Student: The target is the pilus assembly protein PilZ from Methylococcales: MSVQRDLEILSITINDLDELHRSYMPFIINGGLFLPTKSTYPLNYELFILLRLIDHPERLSINGKVIWITPGNSENYRVQGVGIQFYNDTNSTIKFKIENLLSTHLNCMQATYTM

The starting nanobody, numbered sequentially along its chain, is: EVQLQASGGGLVQAGGSLRLSCAASGRITSDYIMAWFRQAPGKEREFVTAIYLGLGVTSYTDSVKGRFTISRDNAKNTVYLEMNSLKPEDTAVYYCATSSGPLTYSVRDRGFYEYWGQGTQVTVSS

Folding the sequences together gives this model.
Amino acid sequence: MSVQRDLEILSITINDLDELHRSYMPFIINGGLFLPTKSTYPLNYELFILLRLIDHPERLSINGKVIWITPGNSENYRVQGVGIQFYNDTNSTIKFKIENLLSTHLNCMQATYTM
Amino acid sequence: EVQLQASGGGLVQAGGSLRLSCAASGRITSDYIMAWFRQAPGKEREFVTAIYLGLGVTSYTDSVKGRFTISRDNAKNTVYLEMNSLKPEDTAVYYCATSSGPLTYSVRDRGFYEYWGQGTQVTVSS
């Protein structure tokens, strides 16, 4: 079977816990990440994500879908970009890993890209 | 350090086919992305296709979808570009590129790629 898997592929590296906290969208079913970008993607656009986290040398492979858009002319304090829902049904490993990394930030009152 | 050798270019009639190869030497692992870009005379180098070596997920520019196929042989550290239904506008130098990439957001961006081959000429005559 020569089925081509033709997806936009994004490589995302998050180098520190503060950026991971700012990017993580815990309120999304299965979790999500906000990507600061001027590139435009429509809602429901499907992506393949290769995610590198600061404490992990291997990239995590994630199917994602655009479910949030912050436009470039938004109110003060909002970075332009898109929020991407993790949607592969076995992705609890990714959500769990991110939440474990962020466990020392549970009491953090710092704003994120989406809250 | 990674070195890339692209080969398989040549002269072909419109509607014909070619197969390009890109052999990597050095430390390539399954977390690398390998891609083909092309540069026509007087134009900027543009994205053609990419493959993630770990899972074989691919991305294609629209003008080659259905005509070009990227594939991999991880045992040989080589990717292939099967080009079918070639058109004169496919005439270009084809470059392979790779990165495990510390950053960038899209594999379609040439700035994502750390290592580049010297290219192989593809010429499609009418």

Tutor: All structures here are computed, so every effect on binding is a prediction rather than a measurement.

Student: The first mutant has valine in place of Leu103 and lysine in place of Ser106, both in the binder's CDR3. Leu103 grazes target Thr13, and Ser106 hydrogen-bonds to target Glu8. What is your verdict?

Tutor: Favourable; predicted binding goes up, and both edits carry forward. Val103 brushes target Ser11 and Thr13, while Lys106 rests against target Glu8 and Tyr41. Lysine's reach may help, although binder Tyr60 loses its backbone bond to target Asp6.

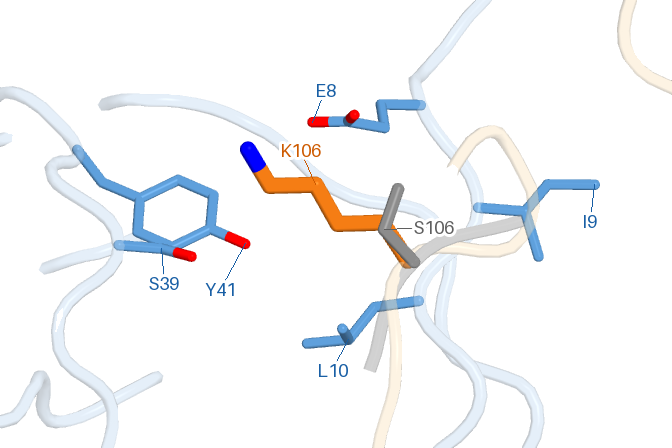
Lysine in place of Ser106 near target Glu8 and Tyr41, with the old side chain gray, the new orange and the target blue. The close-ups each come from a single predicted structure, whose polar contacts are dashed; the text counts only contacts that most of the models share.

Student: Next come phenylalanine in place of Leu55 and arginine in place of Gly56 in CDR2, with asparagine in place of Tyr105 and tyrosine in place of Arg108. Leu55 grazes target Arg59 and Ser61, Gly56 has no steady partner, Tyr105 pairs backbones with target Ser11, and Arg108 brushes target Glu8. Is predicted affinity enhanced over the best design so far?

Tutor: No, greatly diminished, with no reliable placement on the target. Extra bulk in CDR2 may be responsible, but four edits obscure the cause.

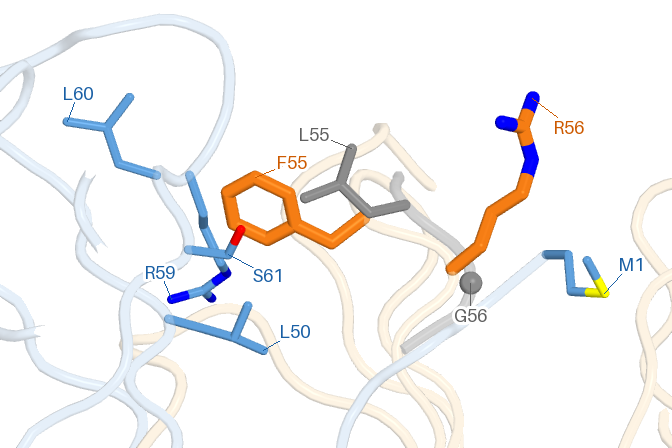
Phenylalanine in place of Leu55 and arginine in place of Gly56, overlaid on the earlier pose near target Arg59 and Ser61.

Student: Take valine in place of Ser30, which has no lasting contact, and aspartate in place of Ser100, whose backbone bonds to target Arg52 and Arg59. Do they reduce binding?

Tutor: Yes, sharply, in the prediction. Val30 finds no partner, and Asp100 keeps only the Arg59 bond. Binder Asp31 loses a salt bridge to target Arg59, and binder Thr104 a bond to target Thr13. These losses may outweigh gains by binder Tyr60 and Lys106.

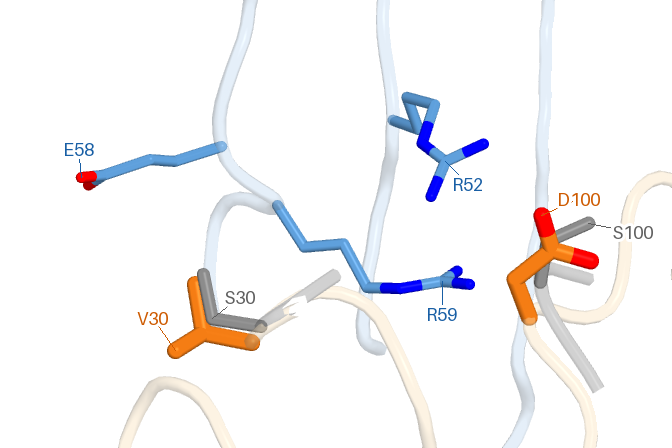
Aspartate in place of Ser100 and valine in place of Ser30, with target Arg52, Glu58 and Arg59.

Student: Consider glutamate in place of Asp31 in CDR1, with tyrosine in place of Arg108. Asp31 forms salt bridges with target Arg52 and Arg59, and Arg108 grazes target Glu8. Is harm likely?

Tutor: Yes, severe harm is predicted, and the complex is uncertain. Glutamate keeps the charge and Arg108 contributes little, so the contacts do not explain this.

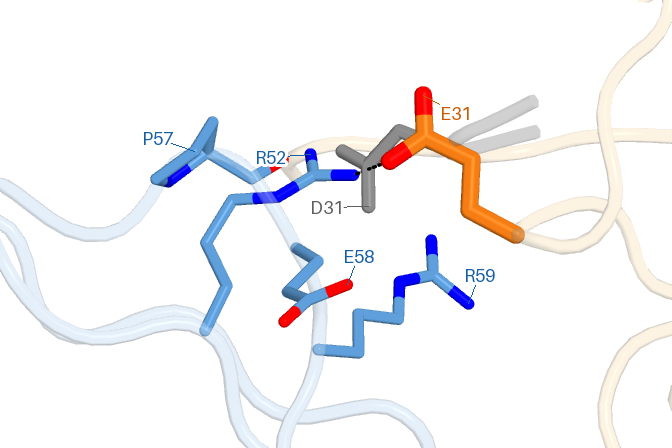
Glutamate in place of Asp31, with target Arg52 and Arg59.

Student: How do you judge phenylalanine in place of Tyr52 and lysine in place of Ser100? Tyr52, in CDR2, lies against target Leu50 and Arg59 and bonds to the latter's backbone. Ser100 holds both target arginines through its backbone.

Tutor: Very unfavourable; predicted binding plunges, and no dependable pose emerges. Phenylalanine lacks the hydroxyl, and lysine brings positive charge toward two arginines. Either could matter.

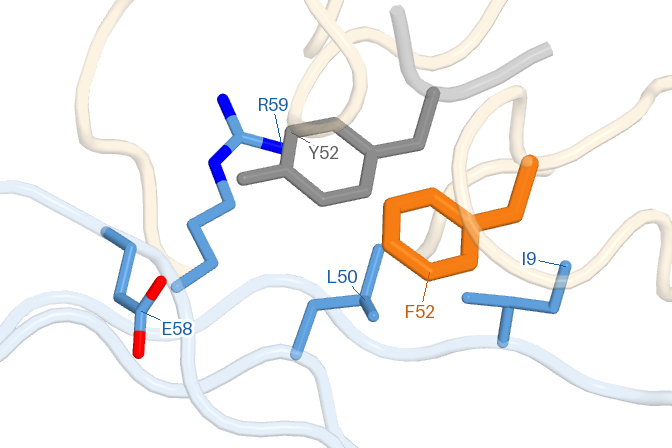
Phenylalanine in place of Tyr52, with target Leu50 and Arg59.

Student: Does affinity improve with proline in place of Asp31 and alanine in place of Ser100, the residues holding target Arg52 and Arg59?

Tutor: No, predicted affinity is far lower, and the docking is unresolved. Proline removes the charge and constrains the backbone, a plausible cause, though alanine is not cleared.

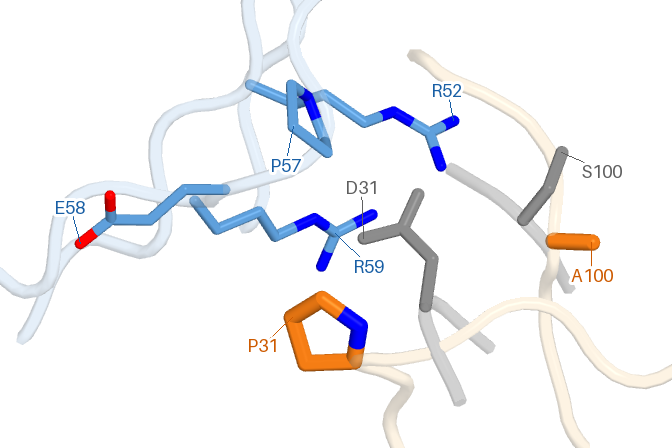
Proline in place of Asp31 and alanine in place of Ser100, with target Arg52 and Arg59.

Student: What about glutamine in place of the salt-bridging Asp31, and tyrosine in place of Gly101, whose backbone bonds to target Thr13? Is binding reduced?

Tutor: Yes, predicted binding falls steeply, leaving no trustworthy pose. Neutral glutamine cannot form salt bridges, and the tyrosine ring may crowd the loop.

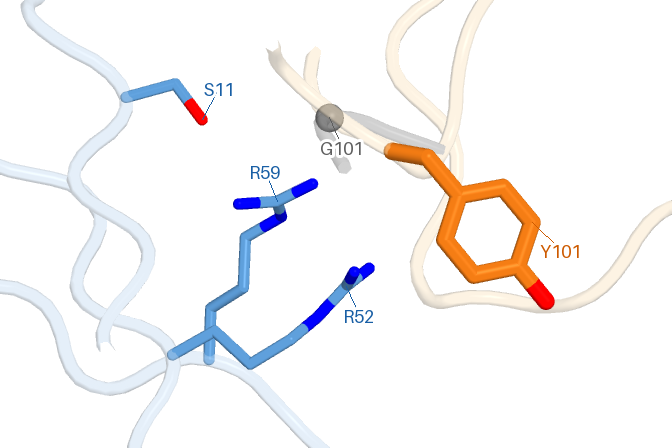
Tyrosine in place of Gly101, overlaid on the earlier pose near target Ser11, Arg52 and Arg59.

Student: Now threonine in place of Tyr52, which covers target Leu50 and Arg59, and aspartate in place of Ser59, which touches target Ile9. Is that likely to hurt?

Tutor: Yes, badly, by prediction, with no settled arrangement. Losing a ring and putting charge beside isoleucine could both spoil this hydrophobic patch.

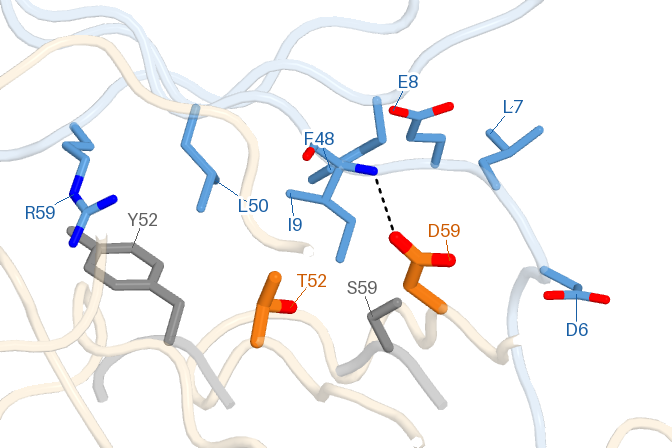
Aspartate in place of Ser59 and threonine in place of Tyr52, with target Ile9, Phe48 and Leu50.

Student: And your verdict on leucine in place of that same Tyr52, with tyrosine in place of Val103, which skims target Ser11 and Thr13?

Tutor: Strongly unfavourable; modelled binding drops, and the pose is indeterminate. Perhaps leucine cannot replace a flat ring against target Leu50, or Tyr103 is too large.

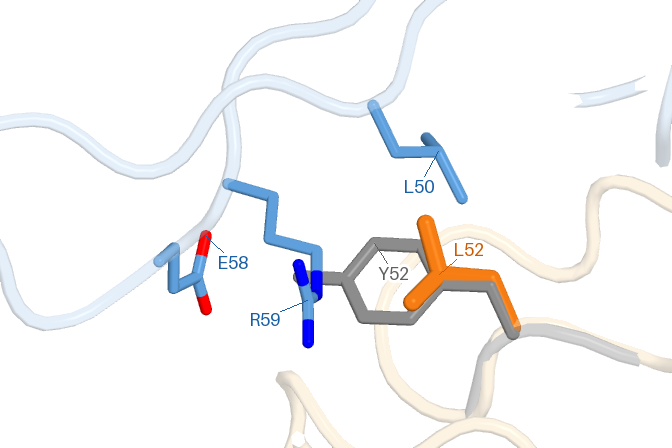
Leucine in place of Tyr52, overlaid on the earlier pose near target Leu50 and Arg59.

Student: Another mutant has leucine in place of Lys106 and arginine in place of Val107. Lys106 contacts target Glu8 and Tyr41, while Val107 pairs backbones with target Ile9 and nestles against it. Is affinity enhanced?

Tutor: No, it is predicted to be much weaker, without a credible pose. A hydrophobic residue by glutamate and a charged one by isoleucine both look mismatched.

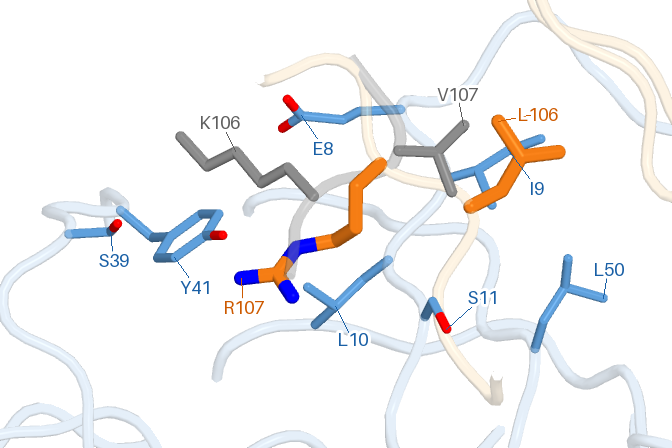
Leucine in place of Lys106 and arginine in place of Val107, overlaid on the earlier pose near target Glu8, Ile9 and Tyr41.

Student: Take phenylalanine in place of Tyr52, beside target Leu50 and Arg59, with tyrosine in place of Pro102, which brushes target Thr13, Asn15 and Arg52. Does binding fall?

Tutor: Yes, predicted binding falls, though less drastically. Phe52 contacts target Phe48 and Leu50 but lets go of Arg59. Tyr102 leans on target Arg52 and makes a backbone bond to target Thr13, while binder Gly101 loses its own. Binder CDR2 gains contacts, so the cause is unclear.

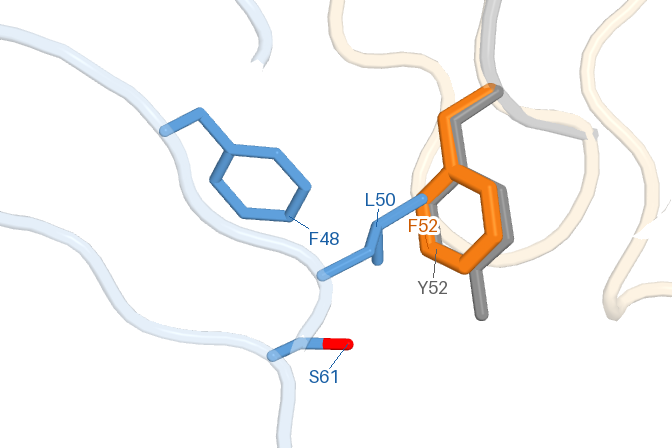
Phenylalanine in place of Tyr52, with the old binder overlaid on the new pose near target Phe48 and Leu50.

Student: Next are isoleucine in place of Thr58, methionine in place of Thr104, asparagine in place of Tyr105 and tyrosine in place of Lys106. On the target, the old residues touch, respectively, Gln4, Ile12 and Thr13, Ser11, and Glu8 and Tyr41. Is harm expected?

Tutor: Yes, major harm is predicted, and the binder has no convincing placement. Methionine cannot reproduce Thr104's hydroxyl bond to the target backbone, but that is only one suspect.

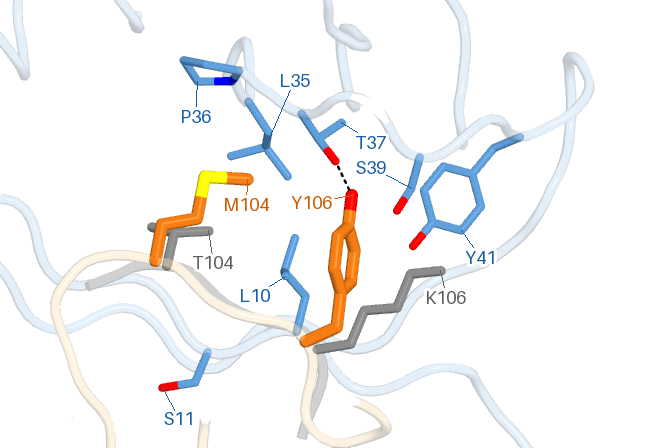
Tyrosine in place of Lys106 and methionine in place of Thr104, with target Leu10, Ser11 and Tyr41.

Student: How do you rate glutamate in place of Asp31, leucine in place of Tyr105, serine in place of Lys106 and tyrosine in place of Arg108? Asp31 bridges the target arginines, Tyr105 pairs with target Ser11, and the other two touch target Glu8.

Tutor: Favourable; predicted binding rises, and all four carry forward. Glu31 touches target Pro57 and keeps a backbone bond to target Arg59, here without salt bridges. Leu105 preserves the backbone pairing, Ser106 bonds to target Glu8, and Tyr108 rests against it. Binder Ser59 and Tyr60 gain bonds to target Leu7 and Asp6. Glu31 and Tyr108 fared badly as a pair earlier, so their effect seems to depend on positions 105 and 106.

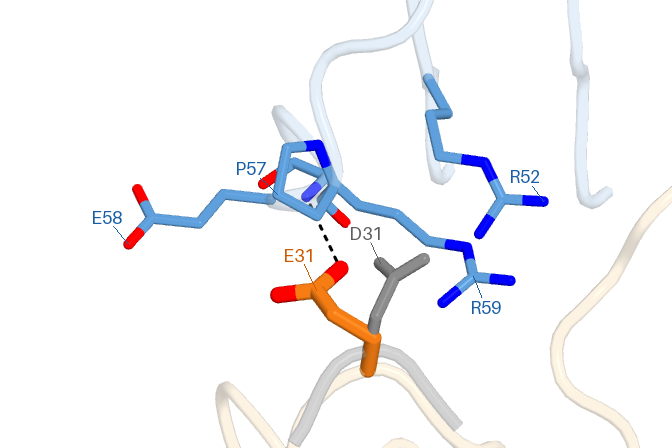
Glutamate in place of Asp31, with target Arg52, Pro57 and Arg59.

Student: Does glutamine in place of Pro102, with asparagine in place of Leu105, beat the best design so far? Pro102 grazes target Thr13 and Asn15, and Leu105 pairs with target Ser11.

Tutor: No, predicted affinity is comparable, so neither stays. Gln102 only skims target Thr13, and Asn105 keeps the pairing. Position 105 probably tolerates variety because its contact uses the backbone.

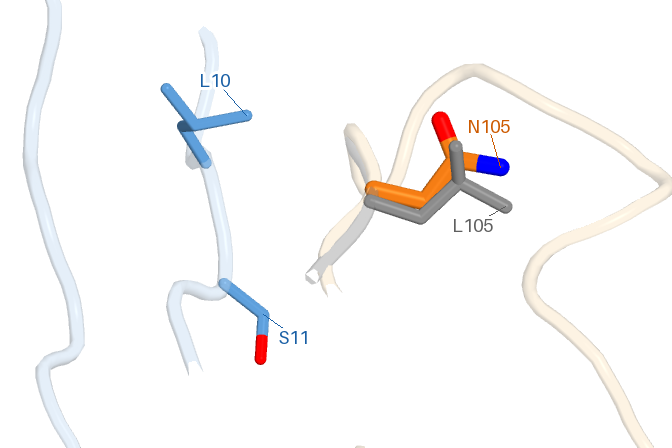
Asparagine in place of Leu105, with target Leu10 and Ser11.

Student: What about phenylalanine in place of that lightly engaged Pro102, and tyrosine in place of Phe112, which lies against target Ser11? Do they reduce binding?

Tutor: No, they increase predicted binding, and both are kept. Phe102 lies on target Arg52 and makes a backbone bond to target Thr13. Tyr112 keeps its contact and adds a hydrogen bond to target Arg59. A ring and a hydroxyl both suit arginine, so either may help.

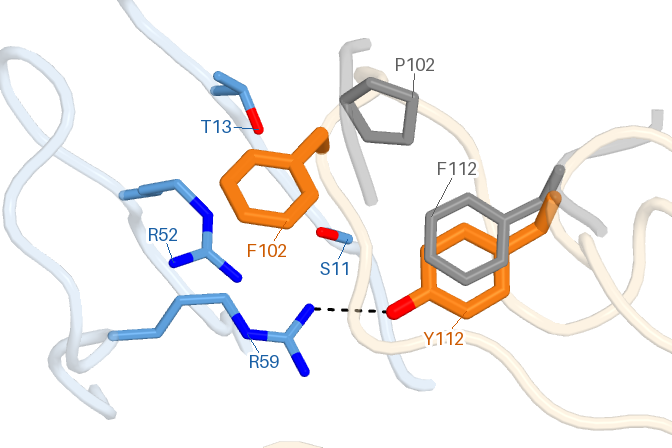
Tyrosine in place of Phe112 and phenylalanine in place of Pro102, with target Ser11, Thr13, Arg52 and Arg59.

Student: Are lysine in place of Glu31 and aspartate in place of Ser106 likely to be harmful? Glu31 now bridges target Arg52 and Arg59, and Ser106 bonds to target Glu8.

Tutor: Yes, very harmful in the model, which finds no secure pose. Each edit puts like charges together, so repulsion is the probable reason.

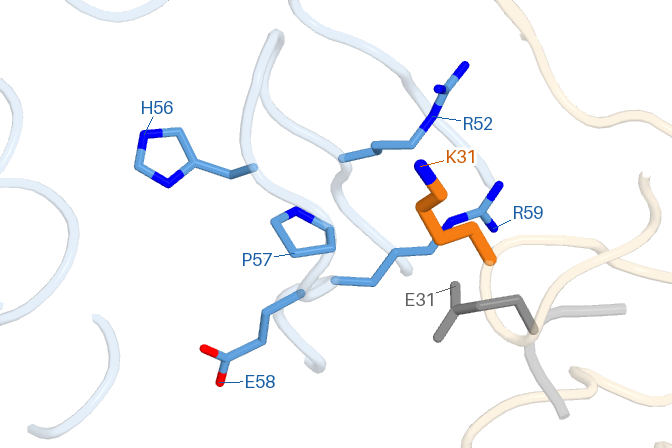
Lysine in place of Glu31, with target Arg52, Glu58 and Arg59.

Student: What verdict would you give lysine in place of Gly101, whose backbone now bonds to target Arg52, and phenylalanine in place of Tyr108, against target Glu8?

Tutor: Neutral; predicted binding is flat, and neither is adopted. Lys101 merely brushes target Ser11 and Arg59, while Phe108 keeps its contact. Binder Glu31 loses its bridge to target Arg52, perhaps offset by new CDR2 contacts with target Phe48 and Leu7.

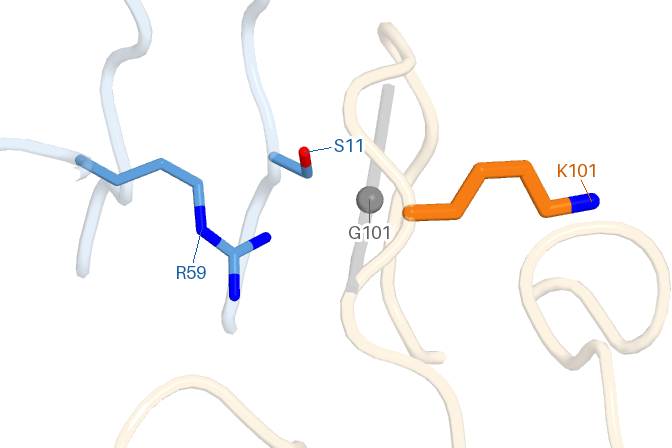
Lysine in place of Gly101, with target Ser11 and Arg59.

Student: Is affinity enhanced by aspartate in place of Ser100, which holds both target arginines, and asparagine in place of Tyr108, beside target Glu8?

Tutor: No, it is predicted to be similar, and the best design so far stands. Asp100 keeps only the backbone bond to target Arg52, and Asn108 still touches target Glu8. Apparently position 108 needs no ring, and Asp100 is tolerable in this setting.

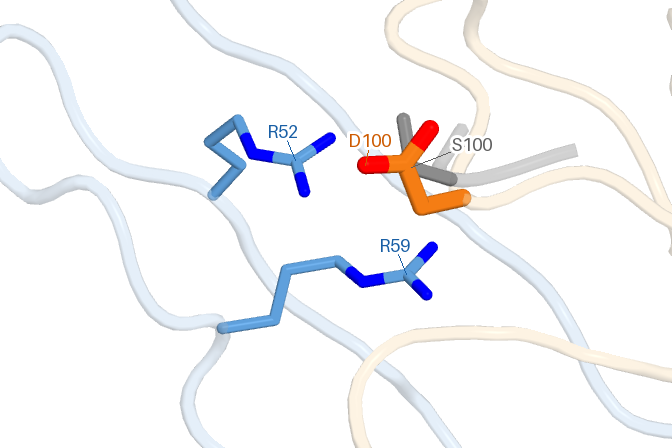
Aspartate in place of Ser100, with target Arg52 and Arg59.

Student: Which design is best overall?

Tutor: This one, predicted to bind far better than the start, with a confidently modelled interface: EVQLQASGGGLVQAGGSLRLSCAASGRITSEYIMAWFRQAPGKEREFVTAIYLGLGVTSYTDSVKGRFTISRDNAKNTVYLEMNSLKPEDTAVYYCATSSGFVTLSVYDRGYYEYWGQGTQVTVSS

It carries Glu31, Phe102, Val103, Leu105, Tyr108 and Tyr112, with position 106 back to serine.

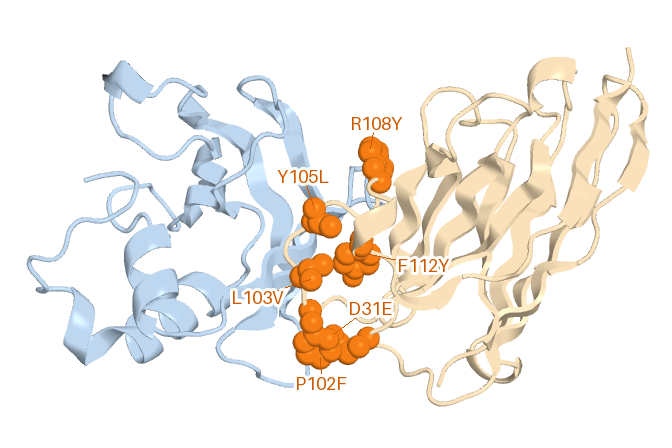
The final complex, with the target pale blue, the binder pale orange and side chains that differ from the start as orange spheres.

Student: What does this target want from a binder?

Tutor: The predictions favour a CDR3 running along the target's strand from Ile9 to Thr13, with backbone pairing at binder positions 105 and 107 and a hydroxyl at Thr104. Target Arg52 and Arg59 suit an acid at binder position 31, backbone bonds from position 100, and Phe102 with Tyr112. Binder Ile33, Tyr52, Val57 and Val107 cover the hydrophobic patch of target Ile9, Phe48 and Leu50. Binder Ser106 bonds to target Glu8, and framework Tyr60 and Lys65 hold target Asp6.

Binder positions 105 and 108 accept several side chains, depending on context. The predictions argue against losing the acid at 31, replacing Tyr52, putting charge beside target Ile9, or facing target Glu8 with another acid. Every edit comes with others, so these preferences remain inferences.